# A minibinder's interface with gluconate 2-dehydrogenase subunit 3

The target was gluconate 2-dehydrogenase subunit 3 from Arhodomonas aquaeolei, or possibly one domain of it. Its binding site spanned several helices and neighbouring loops, mixing hydrophobic, aromatic and charged side chains.

Target sequence: MGLSRRELLVGLAWVALPLPMARVRAASPDIRRTLGAYVDTLLPADDFTPGASDLGVHEEVLAGHLGQGMPEALLRKGCRWLDHQAGGDFSRLTDGQRHRVVAWMAQANGSRGPRVFYDYVRRRAVTLYYAHPESWAGSPLTHTPQPRGYIDELMALEHGDV

The starting design was a three-helix minibinder of 63 residues: MIDDDFSERIRAKLRYLGSHTRYEILEELIDAFRRNGGHPEEDREKFVKAAEKLLKELKKEEQ

Predicted starting complex, target first:
């Protein structure tokens, strides 16, 4: 990653999409729901594997499970930006609409908020998703994937549950 | 072959993303497999090889 902690903490430019979307009926914006819909846009459910949010990948990103800390301001501002571009609630967009937003973010200027958010979340979501054995379901492996219980057991040892 | 099934499933999962996004996710997937100590090394190597092959195929298809 080429971004410093200072770059993540300084106010990034959160430029708007070129074409505003029609207002959607919003319940209440929720960082977990918005980030869940976002990671599902990157790593959707298919016939064999669950979507990233089904495995809690968005929660793992928020909790900082990769040990690099969570840049709370980046994630909060990014989810607010997503909801704002969606006319209130990113999670209520259609799949095609969400794909268009993410595609624009992926091509945005690298010093701007949408691109920084895309880079940060993509790196972590992909790593976390493919650490789950369910992401490998239906794959013909020569060995059984490492069980999730091994990760849970390590977390339990860290908290003294031996 | 395991790499053929893997390629088809990853293509399907990334189908609706633009080419640039697909490359970056696939590159991150390769890096993640190399770093992921939660899977046996033999399985990681097979997936890395399959993912690298898929990345080359996708780039050829755009030329």
């Amino acid at each position: 990653m080429g971004l410093s902690r200072r770059e993540l903490l300084v106010g990034l430019a959160w430029v708007a999409l070129p074409l505003p979307m029609a207002r959607v009926r919003a319940a209440s914006p929720d960082i977990r729901r918005t980030l869940g819909a976002y990671v599902d846009t990157l790593l959707p459910a298919d016939d064999f594997t669950p979507g990233a949010s089904d495995l809690g990948v968005h929660e793992e990103v928020l909790a900082g499970h990769l040990g690099q800390g969570m840049p709370e301001a980046l994630l909060r501002k990014g989810c607010r930006w997503l909801d704002h571009q969606a006319g209130g609630d990113f999670s209520r967009l259609t799949d095609g609409q969400r794909h268009r937003v993410v595609a624009w973010m992926a091509q945005a200027n690298g010093s701007r908020g949408p691109r920084v958010f895309y880079d940060y979340v993509r790196r972590r979501a992909v790593t976390l998703y493919y650490a789950h054995p369910e992401s490998w379901a239906g794959s013909p492996l020569t060995h059984t994937p490492q069980p999730r219980g091994y990760i849970d057991e390590l977390m339990a040892l860290e908290h003294g549950d031996v | 072959m395991i790499d053929d099934d893997f390629s088809e499933r990853i293509r399907a999962k990334l189908r609706y993303l633009g080419s640039h996004t697909r490359y970056e996710i696939l590159e991150e997937l390769i890096d993640a497999f190399r770093r992921n100590g939660g899977h046996p090394e033999e399985d990681r190597e097979k997936f890395v090889k399959a993912a690298e092959k898929l990345l080359k195929e996708l780039k050829k298809e755009e030329q």

All structures and outcomes here were computed with a structural model, so they are plausible predictions that no measurement has confirmed. Each trial applied script-chosen replacements to the best binder so far, called the working design, and only improvements were carried forward.

## The aromatic patch and the arginines

Trial 1 made F33Y in binder helix 2, a predicted setback for binding. Phe33 had rested against target Tyr130 and Trp136, whereas tyrosine kept only Trp136. The added hydroxyl may have been awkward to accommodate in this aromatic patch.

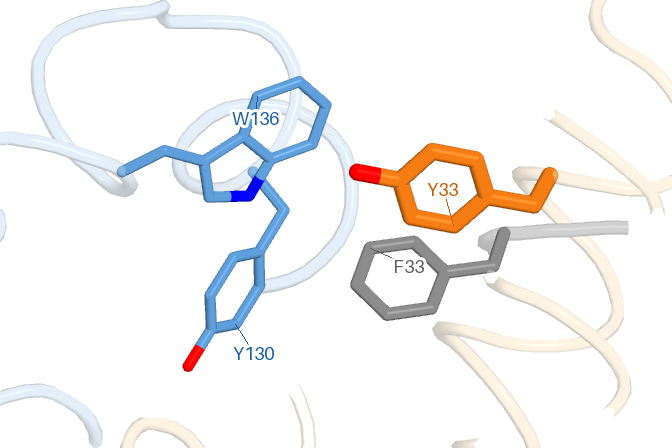
F33Y beside target Tyr130 and Trp136, with the old side chain gray, the new one orange and target residues blue. Here and below, any dashes link polar atoms that lie close in one sampled model; a bond that most other predictions lack is treated as absent in the text.

Trial 2 paired G38Q in a loop with F47I in helix 3. Together they were predicted to favor binding, and both entered the working design. Ile47 kept target Trp136 but lost Leu141, while Gln38 found no lasting partner. The binder shifted, bringing its Phe6 onto target Trp136 and its Ile25 onto Val126. That repacking may explain the gain, though neither replacement was isolated.

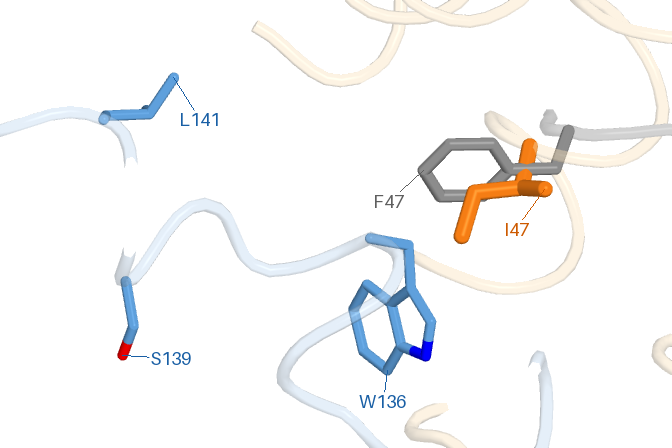
F47I with target Trp136, Ser139 and Leu141.

With E28D in helix 2, the trial 3 binder was predicted to bind more tightly. Aspartate preserved packing against target Arg123 and Val126 and added a salt bridge to Arg122, suggesting that the shorter side chain placed the same charge better. E28D was kept.

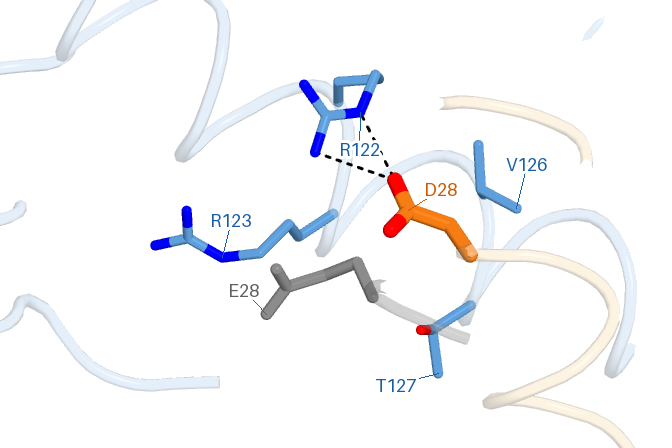
E28D with target Arg122, Arg123, Val126 and Thr127.

## The target's loops and helical face

According to the model, trial 4's R9Q in helix 1 left binding essentially unaffected. Glutamine still lay against target Phe48 but lost arginine's hydrogen bond to the Gly138 backbone, so that bond and the positive charge seemed dispensable.

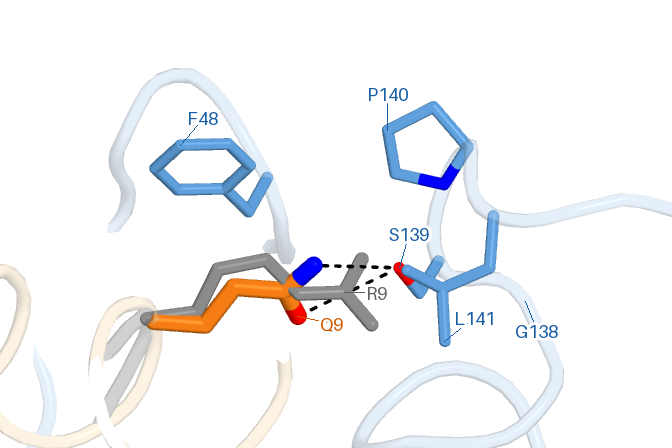
R9Q near target Phe48 and the Gly138 to Leu141 loop.

Introduced together in trial 5, E24F and F33M in helix 2 and G37I in the following loop were a neutral change for predicted binding. Phe24 packed against target Tyr118 and Arg122, giving up salt bridges to Arg115 and Arg122 but also removing a negative charge near Asp119. These effects may have cancelled. Met33 retained both aromatic partners, and Ile37 made no steady contact.

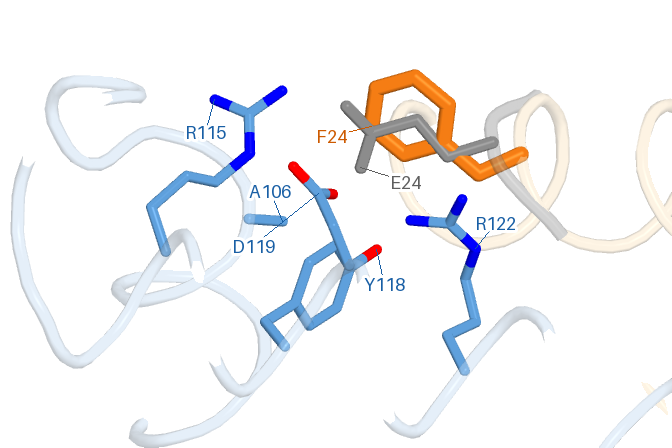
E24F among target Arg115, Tyr118, Asp119 and Arg122.

Taken as a pair, trial 6's K13W in helix 1 and Y16A in the next loop were predicted to strongly disfavor binding. Lys13 had formed a salt bridge with target Asp46 and hydrogen bonds with Thr49, Tyr129 and the backbones of Pro44 and Pro50. Tryptophan traded all that for packing on target Tyr130, while Ala16 let go of His99. A bulky ring probably could not replace lysine's ammonium group, although either loss could have mattered.

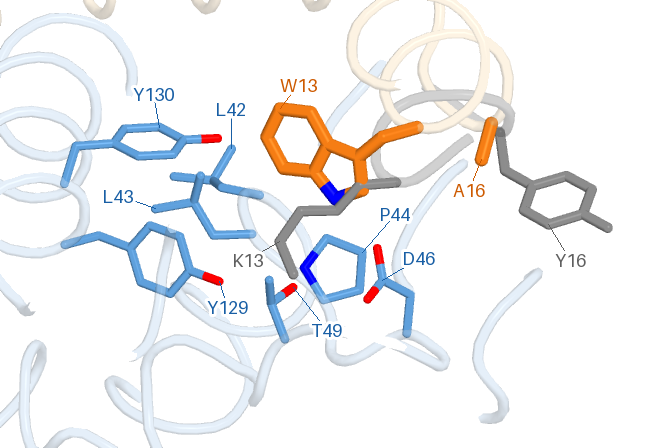
K13W and Y16A with target Pro44, Asp46, Thr49, Tyr129 and Tyr130.

With Y16A, F33W and E41D, the trial 7 binder was expected to bind far less tightly. Ala16 only grazed target His99, Trp33 lost target Tyr130, and position 41 in helix 3 remained unengaged. The binder also moved, thinning its Lys13 network. Weaker packing at positions 16 and 33 was a plausible cause.

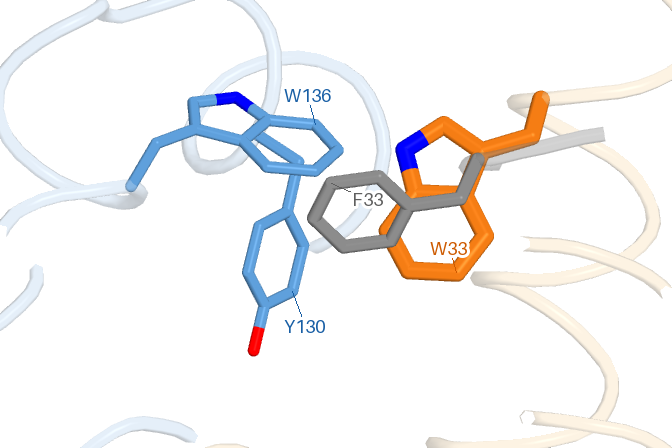
F33W beside target Tyr130 and Trp136.

According to the model, I25P and L29F in trial 8 sharply decreased binding. In helix 2, Ile25 had nestled against target Leu42, Arg122 and Val126, and Leu29 against Tyr130. The variant could not be placed reliably, leaving its contacts unknown. Proline may have disrupted the helix, or phenylalanine crowded the interface.

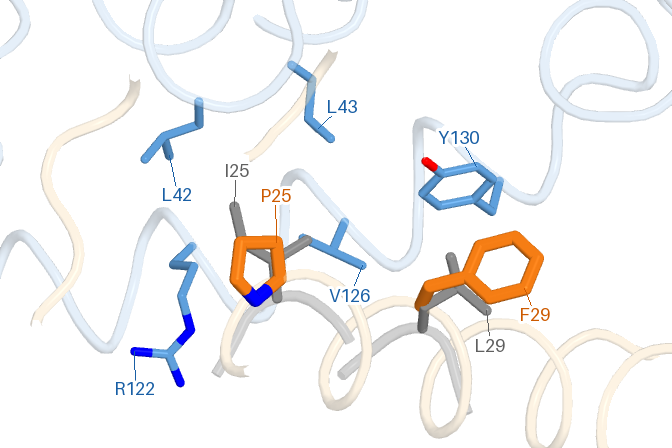
I25P and L29F, laid onto the earlier design's pose, near target Leu42, Arg122, Val126 and Tyr130.

Introduced in trial 9, R9A, Y16I and D31K were a large predicted setback. Ala9 touched target Leu141 in place of Phe48 and Gly138, Ile16 still reached target His99, and Lys31 in helix 2 had no stable partner. As the pose changed, binder Thr21 lost its hydrogen bond to target Tyr118. The contacts singled out no one cause.

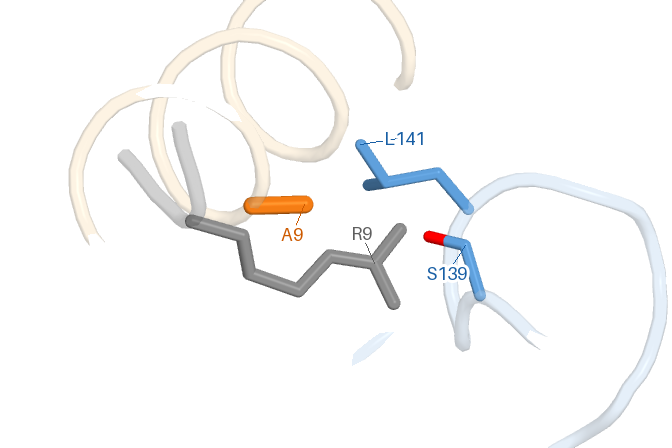
R9A near target Ser139 and Leu141, with the old binder laid onto the new pose.

Taken together, trial 10's I10P, F33V and P40F appeared in the model to strongly disfavor binding. Binder Ile10 and Phe33 had both leaned on target Tyr130, while loop residue Pro40 only brushed target Trp136. No trustworthy pose emerged. Proline, lacking a backbone amide hydrogen, may have destabilized helix 1, and valine may have been too short for the aromatic patch.

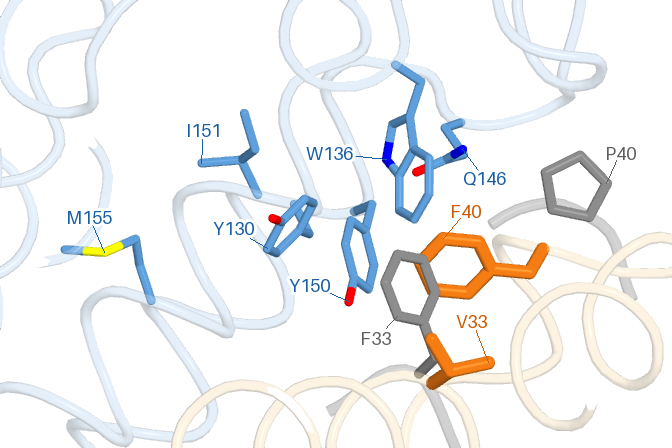
F33V and P40F with target Tyr130, Trp136, Gln146 and Tyr150.

With I2T, R9V and G37N, the trial 11 binder was predicted to bind about as tightly. Valine held target Phe48 and exchanged the Gly138 hydrogen bond for packing on Ser139, again suggesting that arginine was optional. Binder loop positions 2 and 37 had no regular partners before or after.

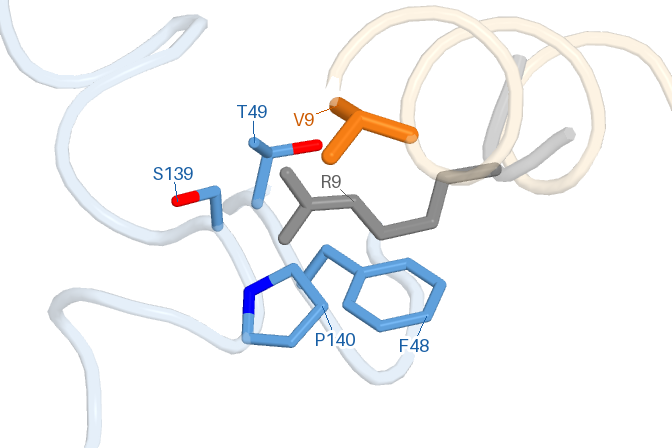
R9V near target Phe48 and Ser139, with the old binder laid onto the new pose.

According to the model, R9D, E24P and R44V in trial 12 greatly decreased binding. Asp9 lost target Phe48 and brought a negative charge near Asp46. Pro24 gave up the salt bridges to target Arg115 and Arg122, while position 44 in helix 3 stayed unengaged. Because trial 5 had tolerated losing those bridges, charge repulsion or a proline-distorted helix seemed likelier explanations.

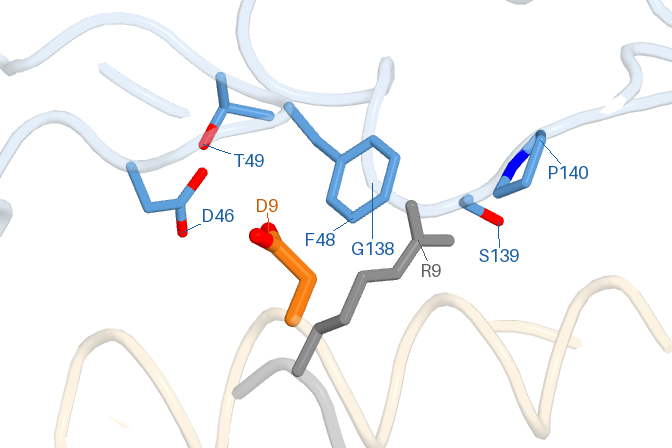
R9D with target Asp46, Phe48 and Gly138.

## The binder's loops and adjoining helices

Introduced in trial 13, the loop replacements I2T and P40F were a predicted setback. Neither new side chain engaged the target steadily, but binder His39 came away from target Trp136. Since I2T had been part of a neutral trial, suspicion fell on losing Pro40, whose rigid ring may have shaped its loop.

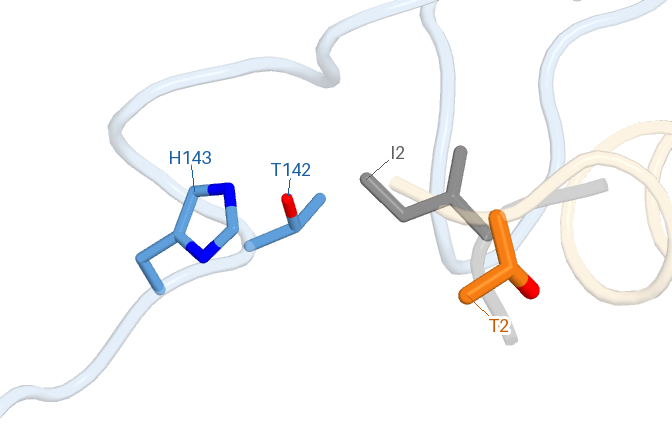
I2T near target Thr142 and His143.

Taken together, I2V, L17F and D28S in trial 14 were computed to disfavor binding. In the loops, Val2 gained target Pro140, and Phe17 reached beyond target Leu42 to Thr41, His99 and Val102. However, Ser28 had only a hydrogen bond to target Arg122 in place of the salt bridge, and binder Ile10 slipped off target Tyr130. Such losses may have outweighed the extra packing.

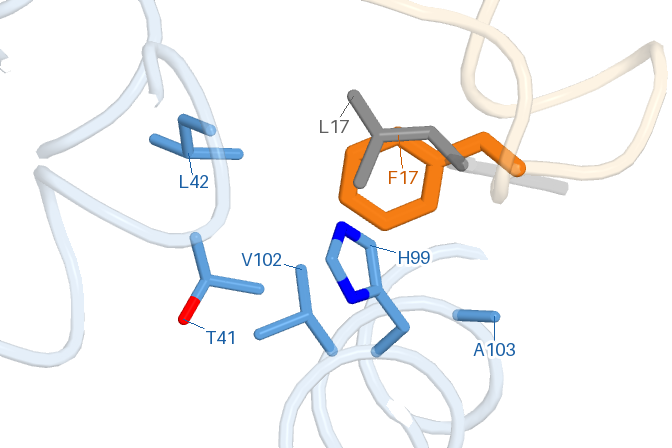
L17F among target Thr41, Leu42, His99 and Val102.

With D5E and E8Q in helix 1 and T21N in helix 2, the trial 15 binder was predicted to bind more tightly and became the working design. Asn21 kept threonine's hydrogen bond to target Tyr118 and now packed on Val102 and bonded to its backbone, a role that suits an amide. Glu5 newly touched target Gly138, while Gln8 stayed free. Binder Phe6 settled onto target Gly138 and Pro140, although binder Lys13 lost its salt bridge. Gains in either helix could have been responsible.

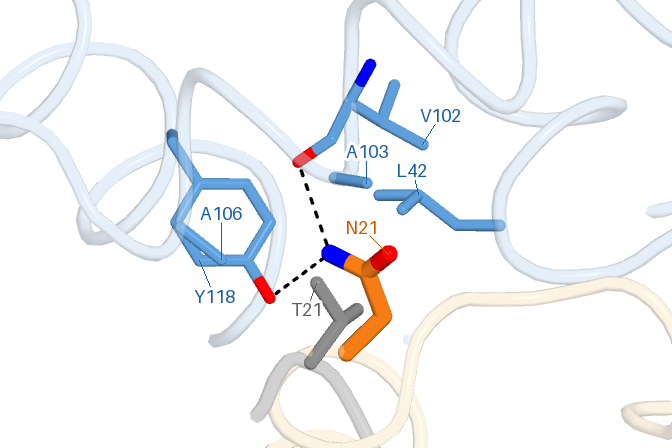
T21N with target Val102, Ala103, Ala106 and Tyr118.

According to the model, trial 16's I25L greatly decreased binding. Leucine kept target Val126 but lost Leu42 and Arg122, and binder Glu5 and Phe6 left target Gly138. The two isomers are equal in size, so the fit probably depended on isoleucine branching closer to the backbone.

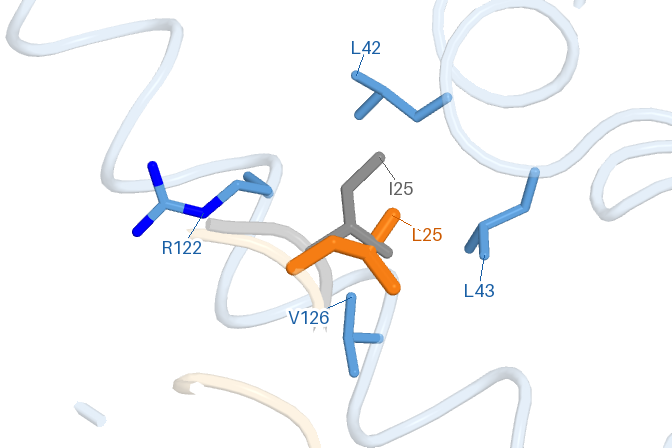
I25L among target Leu42, Leu43, Arg122 and Val126.

Introduced in trial 17, the loop replacement H39M was neutral for predicted binding. Methionine retained target Trp136 while losing Leu141 and Pro145, suggesting that those outer contacts contributed little.

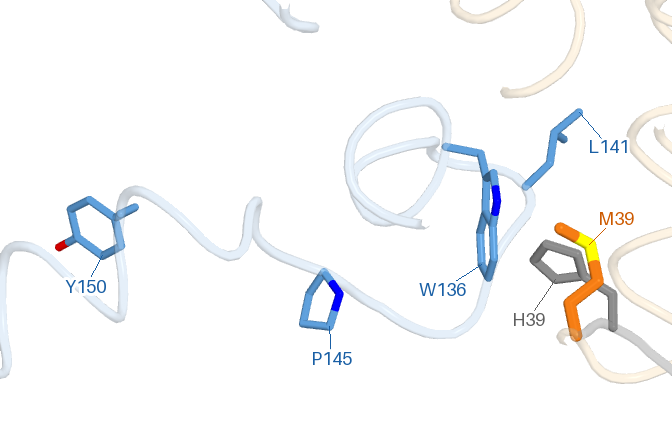
H39M with target Trp136, Leu141, Pro145 and Tyr150.

## The whole interface

The best design came from trial 15 and carried D5E, E8Q, T21N, E28D, G38Q and F47I. Its predicted binding was far better than the starting design's, and its interface was modelled with confidence.

Final sequence: MIDDEFSQRIRAKLRYLGSHNRYEILEDLIDAFRRNGQHPEEDREKIVKAAEKLLKELKKEEQ

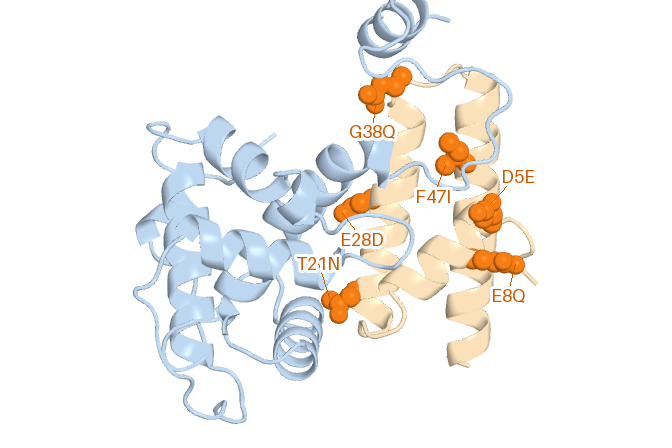
The final complex, with the target pale blue, the binder pale orange and side chains that differ from the start as orange spheres.

The predictions favored a closely fitted hydrophobic centre: isoleucine at binder position 25 against target Leu42, Arg122 and Val126, with binder Ile10, Leu29 and Phe33 around target Tyr130. Position 33 did best with a nonpolar side chain reaching both Tyr130 and Trp136 of the target.

Around that centre, they favored a short acid at binder position 28 facing target Arg122. Combined replacements gave less direct support for the binder's hydrogen-bonding Lys13 and Asn21, its Tyr16 against target His99, and its loop residue Pro40. Binder positions 9, 24 and 39 allowed some variety.

The predictions argued against leucine at binder position 25 and tyrosine at 33. More tentatively, they discouraged tryptophan at 13 or 33, an acid at 9 near target Asp46, and proline within either of the binder's first two helices.